# A minibinder against a Salmonella enterica acetyltransferase

The starting design is an 89-residue, mostly helical minibinder that lays a short strand along a strand of its target, an acetyltransferase from Salmonella enterica (possibly one domain of it).

Target sequence: MRDVYLPAAQTWVWEESGQLKGFVSVLEACFVGALFVSPDALRHGIGKALLEYVQQRFPLLSLEVYQKNQSAVNFYHALGFRIEDSAWQEDTSHPTWIMSWQADQMP

Starting design: QNHIKIRELKGFNFAEIFDDDAEFSEEQQEIVRKIFKFVKETMKNDKKLMKRAAKALGISEDELIEAFEESAHDFKGMRKLLRKILRAL

In silico complex, binder last:
């Protein structure tokens, strides 16, 4: 029987006074597997701060986002991610975008 | 004051939430409980997000709220609900 391989995931949280306001997880040092931010925290730029934090630590990032989630697509696009491909999420029967970002190669 | 707002959850592999066979230390379980509480409160305060999650799970919003309350008493249930919600969003 095959061994179950779990991807290595690193997770960072934004906390204020012991309360989580958001978190981001990066799988295999390249895939943003989760970014979850409360609406109040989103209005204060915490989602941007979390994503920029991991952008400073990884030279290449990719993610998958439902095509119907326009606000998330716009958010990632504003942070320099671009659409590279589309996919089909079997579990939910919804199309997704595969988006990627690469750290600037230095001038 | 040097209050760090972003910190890494060392010793915690988020992907294990999605693995039925994963075992969690007491410290790791506390991290999962903290994440669960945060997700629950976020969804209770965001009507659009609550509706979207309930629809994706094929249940009513009231059923989802009840699921959050029931899951708070059982770590395995807490994990399963959290996994379903994060996958749906």
């Amino acid at each position: 029987m095959r061994d179950v391989y779990l991807p290595a995931a690193q997770t960072w949280v934004w906390e204020e006074s012991g309360q989580l306001k958001g978190f981001v997880s990066v799988l295999e040092a390249c895939f943003v597997g989760a970014l979850f931010v409360s609406p109040d925290a989103l209005r204060h730029g915490i989602g941007k701060a979390l994503l920029e934090y991991v952008q400073q630590r990884f030279p290449l990032l990719s993610l998958e986002v439902y095509q119907k989630n326009q606000s998330a697509v716009n958010f990632y696009h504003a942070l320099g991610f671009r659409i590279e491909d589309s996919a089909w999420q079997e579990d939910t029967s919804h199309p997704t975008w595969i988006m990627s970002w690469q750290a600037d190669q230095m001038p | 004051q040097n209050h760090i707002k972003i910190r890494e959850l060392k010793g915690f592999n988020f992907a294990e939430i999605f693995d039925d066979d994963a075992e969690f230390s007491e410290e790791q379980q506390e991290i999962v409980r903290k994440i669960f509480k945060f997700v629950k409160e976020t969804m209770k305060n965001d009507k659009k997000l609550m509706k979207r999650a309930a629809k994706a799970l094929g249940i009513s919003e009231d059923e989802l709220i009840e699921a959050f309350e029931e899951s708070a008493h059982d770590f395995k249930g807490m994990r399963k609900l959290l996994r379903k919600i994060l996958r749906a969003l």

All structures and outcomes here come from computation, not experiment.

Binder Lys5, Arg7 and Leu9 form backbone hydrogen bonds with target Glu15, Val13 and Thr11, while binder Ile6 sits against target Trp12, Trp14, Leu50 and Tyr53. The binder's first helix sets Phe14 beside target Phe23, and its second lays Ile35, Phe38, Val39 and Thr42 across the surface around target Phe23 and Phe36. Each variant is made from, and compared with, the best design so far, called the template.

## E8D and F12M

With E8D and F12M together, computed binding drops sharply. In the template, Glu8 on the binder's strand hydrogen-bonds to target Gln10 and rests on Trp12, while the binder's loop residue Phe12 only grazes target Ala9 and Thr11. The variant cannot be placed reliably, so its contacts are unknown. Aspartate is shorter and generally less suited to strands, but either substitution could be responsible. Neither is kept.

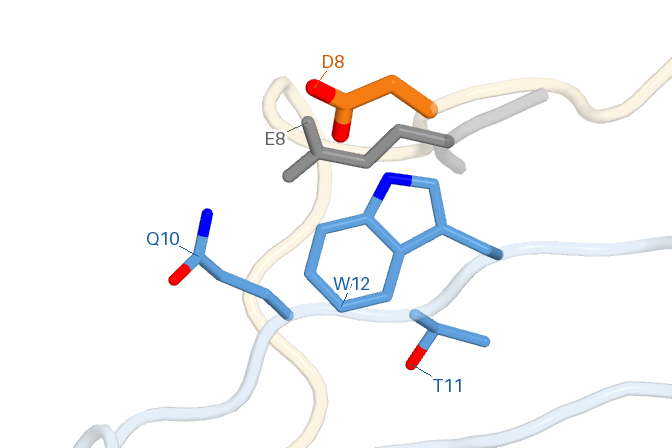
E8D beside target Gln10, Thr11 and Trp12, with the old side chain gray, the new one orange and target residues blue. Only one of the repeated predictions is pictured each time, with dashes for its possible hydrogen bonds; only those that persist from model to model count as bonds in the text.

## A56I and L89Q

Combining A56I and L89Q raises computed binding greatly. Ala56, in the binder's third helix, has no consistent contact, whereas the larger isoleucine reaches target Tyr66, Thr92 and His94. At the binder's C-terminus, Leu89 merely brushes target Phe36 and Tyr66; Gln89 forms hydrogen bonds through its backbone to target Tyr66 and Asn69. Binder Arg52 also engages target Lys68 and Asn69.

The gain probably comes from extending the interface onto this patch, though the two contributions cannot be separated. This variant becomes the template.

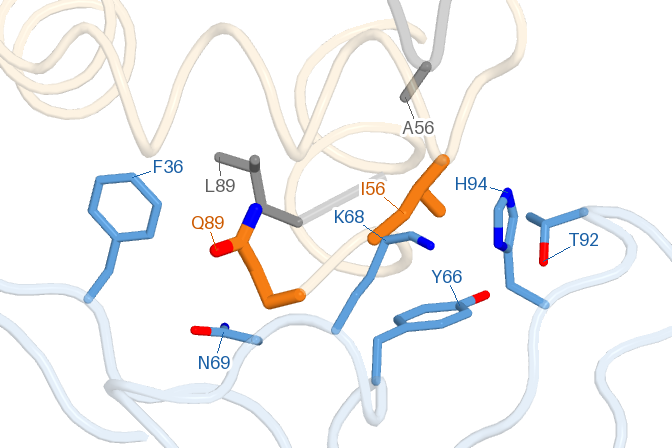
A56I and L89Q with target Phe36, Tyr66, Lys68, Asn69, Thr92 and His94.

## K5R

K5R leaves computed binding about where it was. Just before the binder's strand, both side chains lie against target Trp14, and Arg5 adds a backbone hydrogen bond to target Glu15 that the current template lacks. The two long, positive residues appear interchangeable here, and Lys5 stays.

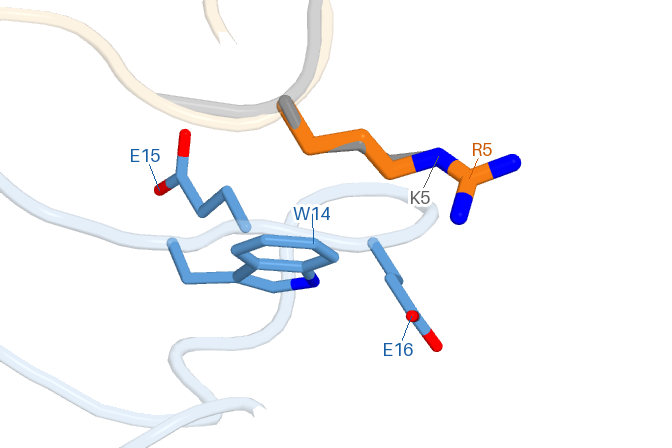
K5R near target Trp14, Glu15 and Glu16.

## N13D and I56A

Computed binding falls steeply with N13D and I56A. Binder Asn13, in a loop, hydrogen-bonds to the backbone of target Pro7 and Ala9. Aspartate, a poor hydrogen-bond donor, keeps only the Ala9 bond and touches target Ala8. Ala56 hardly reaches target Tyr66, Thr92 and His94, and binder Arg52 and Lys55 lose contacts around target Lys68 and Asn69.

This fits a need for bulk at binder position 56, although N13D may share the blame. Both are discarded.

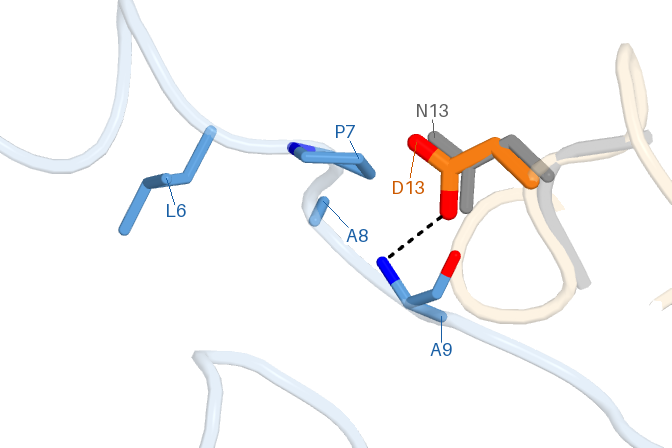
N13D alongside target Leu6, Pro7, Ala8 and Ala9.

## R7L and K34A

The variant carrying R7L and K34A shows a large fall in computed binding. Arg7 on the binder's strand and Lys34 on its second helix both form salt bridges with target Glu15, and neither replacement can. Leu7 keeps the backbone bond to target Val13 but no longer rests against that residue, and Ala34 scarcely meets target Leu20. Leaving the Glu15 carboxylate without these partners is a plausible cause. The template stands.

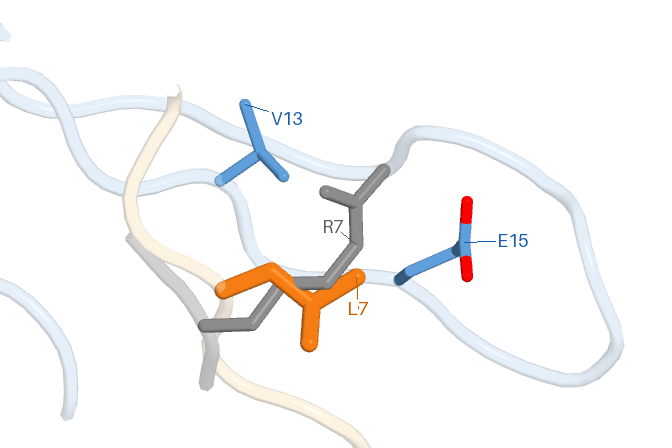
R7L next to target Val13 and Glu15.

## F38L

F38L makes no real difference to computed binding. Phe38, in the binder's second helix, covers target Leu20 through Phe23 and Phe36 through Ser38. Leucine retains most of this footprint but gives up target Val37 and Ser38. An aromatic ring therefore seems dispensable, but with nothing gained, Phe38 remains.

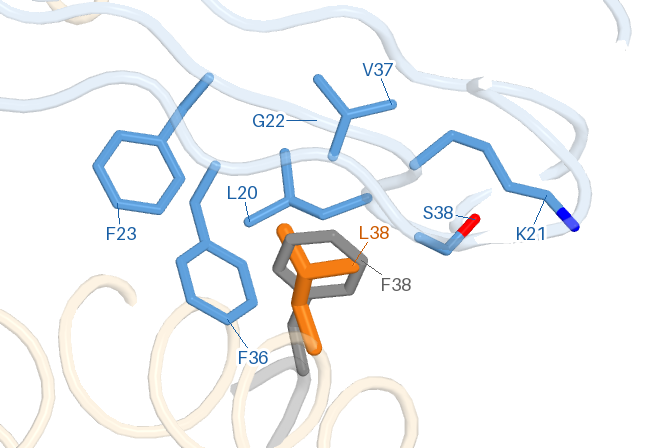
F38L over target Leu20 to Phe23 and Phe36 to Ser38.

## E8L and K55N

Computed binding holds steady under E8L and K55N. Binder Leu8 touches target Gln10 and Trp12 without glutamate's hydrogen bond, which suggests that bond is not essential. In the binder's third helix, Lys55 lies close to the like-charged target Lys68, and asparagine replaces that pairing with a hydrogen bond. The chemistry looks favorable, but the pair brings no net benefit and is not adopted.

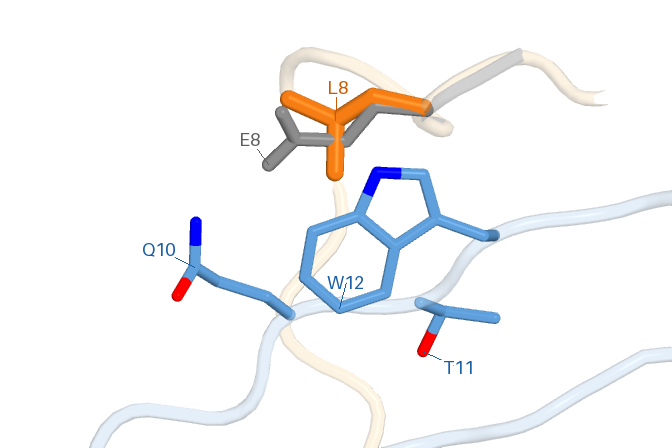
E8L with target Gln10, Thr11 and Trp12.

## R87Y

After R87Y, computed binding is essentially unchanged. Arg87, in the binder's last helix, has only glancing contact with target Tyr66. Tyr87 hydrogen-bonds to it through the binder's backbone, so the side chain itself probably matters little. Arg87 is retained.

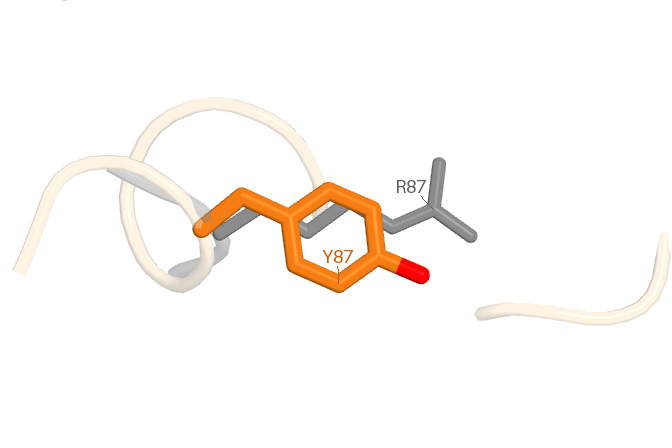
R87Y, with no target residue near enough to be drawn.

## F14S and E16R

F14S with E16R sends computed binding down. Both lie in the binder's first helix. Phe14 nestles against target Phe23, Ser25 and Ala34, while the small, polar serine only skims target Ala9, Ser25 and Leu27. Binder position 16 touches target Leu6 with either charge. Farther away, the binder loses contacts with target Lys68 and the backbone bond from its Gln89 to target Tyr66.

Lost hydrophobic bulk at position 14 is the likelier explanation, though the charge reversal is not tested alone. Neither goes forward.

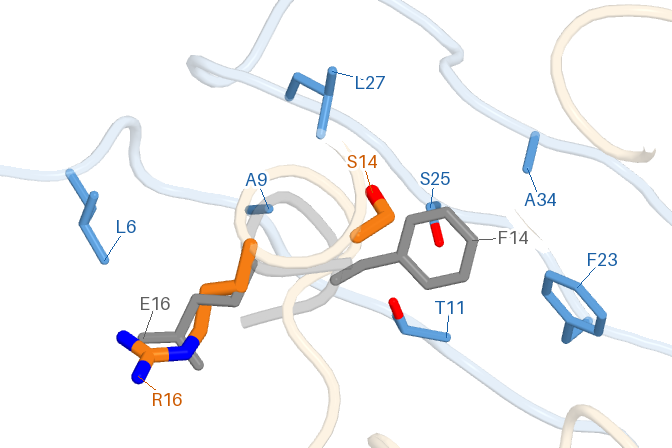
F14S and E16R among target Leu6, Ala9, Phe23, Ser25, Leu27 and Ala34.

## E8Q and F38L

Pairing E8Q with F38L keeps computed binding level. Binder Gln8 stays on target Trp12 without bonding to Gln10, again suggesting that the bond is optional. Binder Leu38 still covers target Leu20 through Phe23, this time keeping Ser38 and releasing Phe36 and Val37. The template is unchanged.

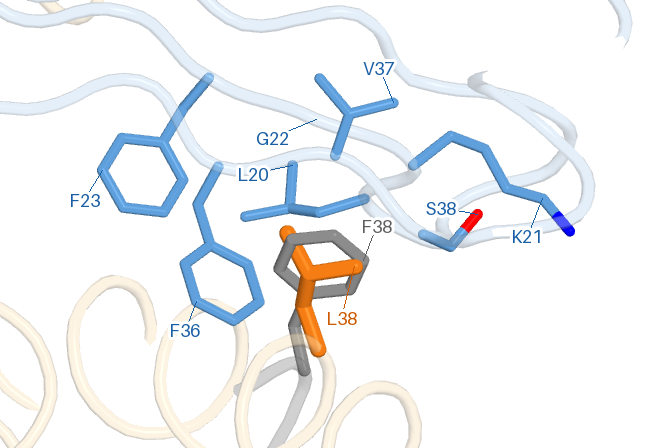
F38L against target Leu20 to Phe23 and Phe36 to Ser38.

## F38H and K55T

F38H and K55T together move computed binding neither up nor down. Binder His38 covers nearly the same surface as phenylalanine, and its polar ring hydrogen-bonds to the backbone of target Leu20 and Phe36. Binder Thr55 stays against target Lys68 without the like charge and bonds through its backbone to target His94. The added hydrogen bonds may only repay the cost of burying polar groups. The pair is set aside.

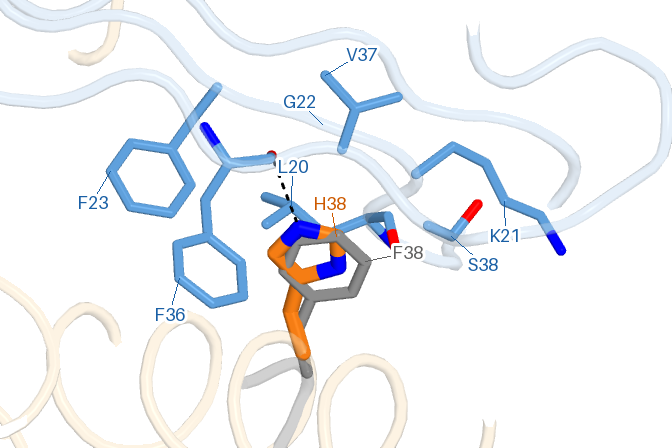
F38H amid target Leu20 to Phe23 and Phe36 to Ser38.

## R7N

On its own, R7N lowers computed binding dramatically. Binder Asn7 preserves the backbone bond to target Val13 but loses both the close fit against it and the salt bridge to target Glu15. Binder Asn13 also loses its bond to target Ala9. Strand pairing alone is apparently insufficient, and asparagine is probably too short to reach Glu15. Arg7 stays.

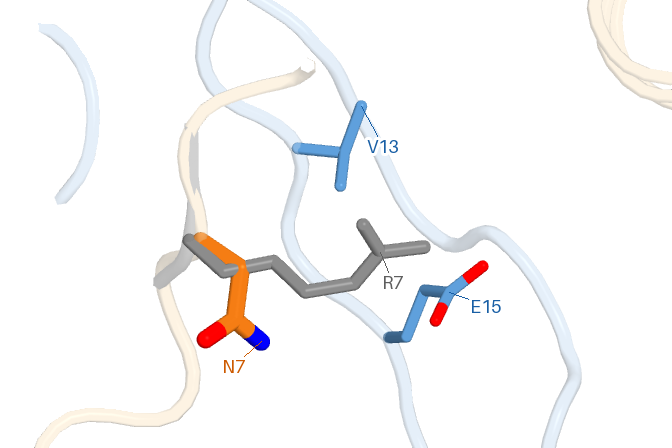
R7N facing target Val13 and Glu15.

## I6M

Computed binding is much the same with I6M. On the binder's strand, methionine keeps isoleucine's contacts with target Trp14, Leu50 and Tyr53, losing only Trp12. This nonpolar pocket seems to accept either hydrophobic shape, and the template keeps Ile6.

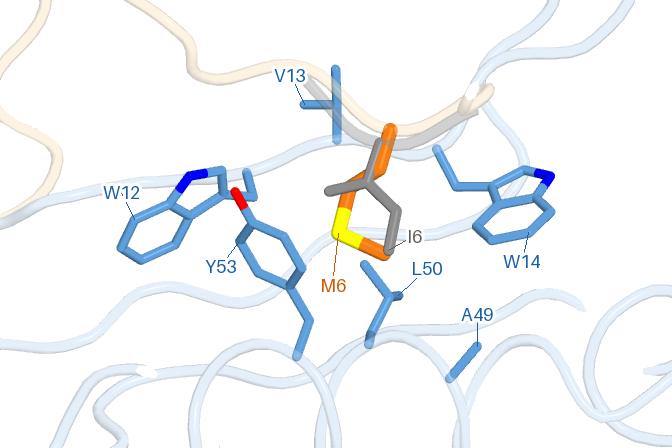
I6M near target Trp12, Trp14, Leu50 and Tyr53.

## Q1M and R52V

The Q1M and R52V variant matches the template in computed binding. The binder's first residue has no lasting target contact in either form. In the binder's third helix, Val52 still touches target Asn69 but lacks arginine's hydrogen bond to it and its contact with target Lys68. Those interactions appear to be secondary. Neither substitution is taken up.

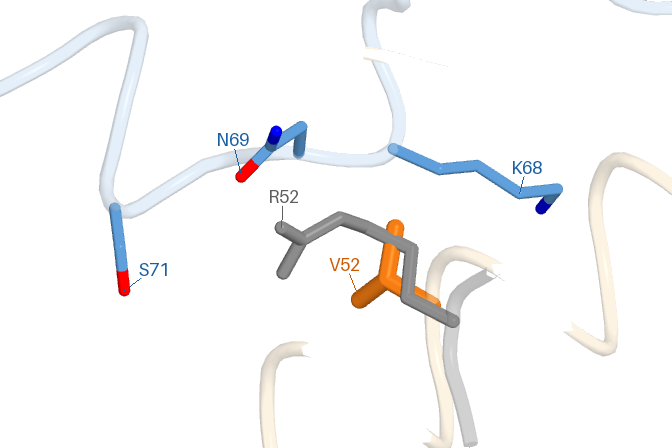
R52V by target Lys68, Asn69 and Ser71.

## R7Q

R7Q produces no appreciable shift in computed binding. Binder Gln7 keeps the backbone bond to target Val13, though not the close fit against it, and replaces the salt bridge to target Glu15 with a hydrogen bond. Glutamine is one methylene longer than asparagine, so the comparison suggests that reaching Glu15 with a polar group matters more than carrying a charge. Arg7 remains in the template.

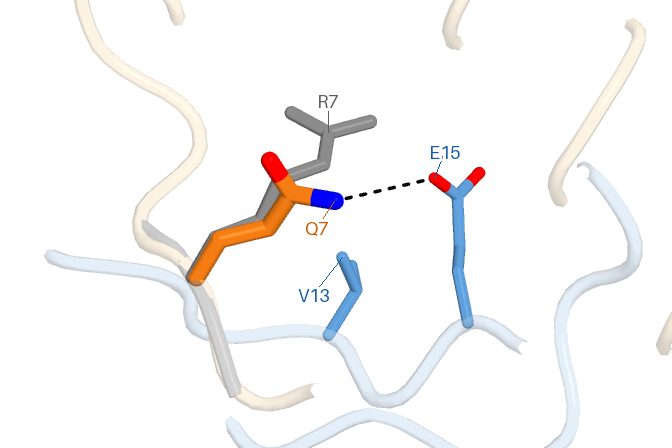
R7Q opposite target Val13 and Glu15.

## F14I

With F14I, computed binding goes up. Binder Ile14 keeps target Ser25 and Ala34 and exchanges target Phe23 for Leu27. Nearby, binder Phe12 settles against target Thr11 and bonds to it through the backbone, while binder Asn13 releases target Pro7. A compact, branched hydrophobic side chain may let the preceding loop sit better while still filling space that serine leaves empty. This variant becomes the template.

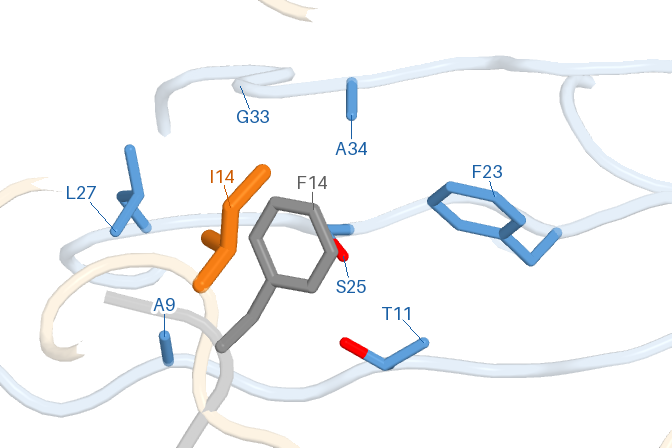
F14I surrounded by target Thr11, Phe23, Ser25, Leu27 and Ala34.

## The final design

The best design carries F14I, A56I and L89Q. Its computed binding is far above that of the starting design, and its interface is predicted with confidence.

Final sequence: QNHIKIRELKGFNIAEIFDDDAEFSEEQQEIVRKIFKFVKETMKNDKKLMKRAAKILGISEDELIEAFEESAHDFKGMRKLLRKILRAQ

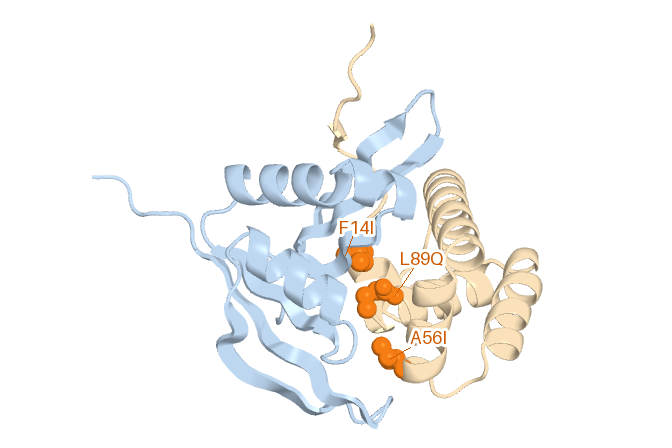
The final complex, with the target pale blue, the binder pale orange and side chains that differ from the start as orange spheres.

## What the target wants from a binder

The predictions favor a binder strand paired with target Thr11 to Val13, with a hydrophobic residue at binder position 6 and a long polar one, arginine or glutamine, at position 7 to reach target Glu15. At binder position 14 they prefer isoleucine to phenylalanine. The binder's second helix covers target Phe23 and Phe36, with phenylalanine, leucine or histidine accepted at position 38. The largest predicted gain comes from binder Ile56 and Gln89 together, engaging target Tyr66, Asn69, Thr92 and His94.

Binder positions 5, 52, 55 and 87 tolerate the replacements tried, and position 8 accepts leucine or glutamine. The predictions argue against asparagine at position 7 and against removing both salt bridges to target Glu15. Ser14, Ala56 and Asp8 in the binder also warrant caution, although each loses ground only in combination with another substitution.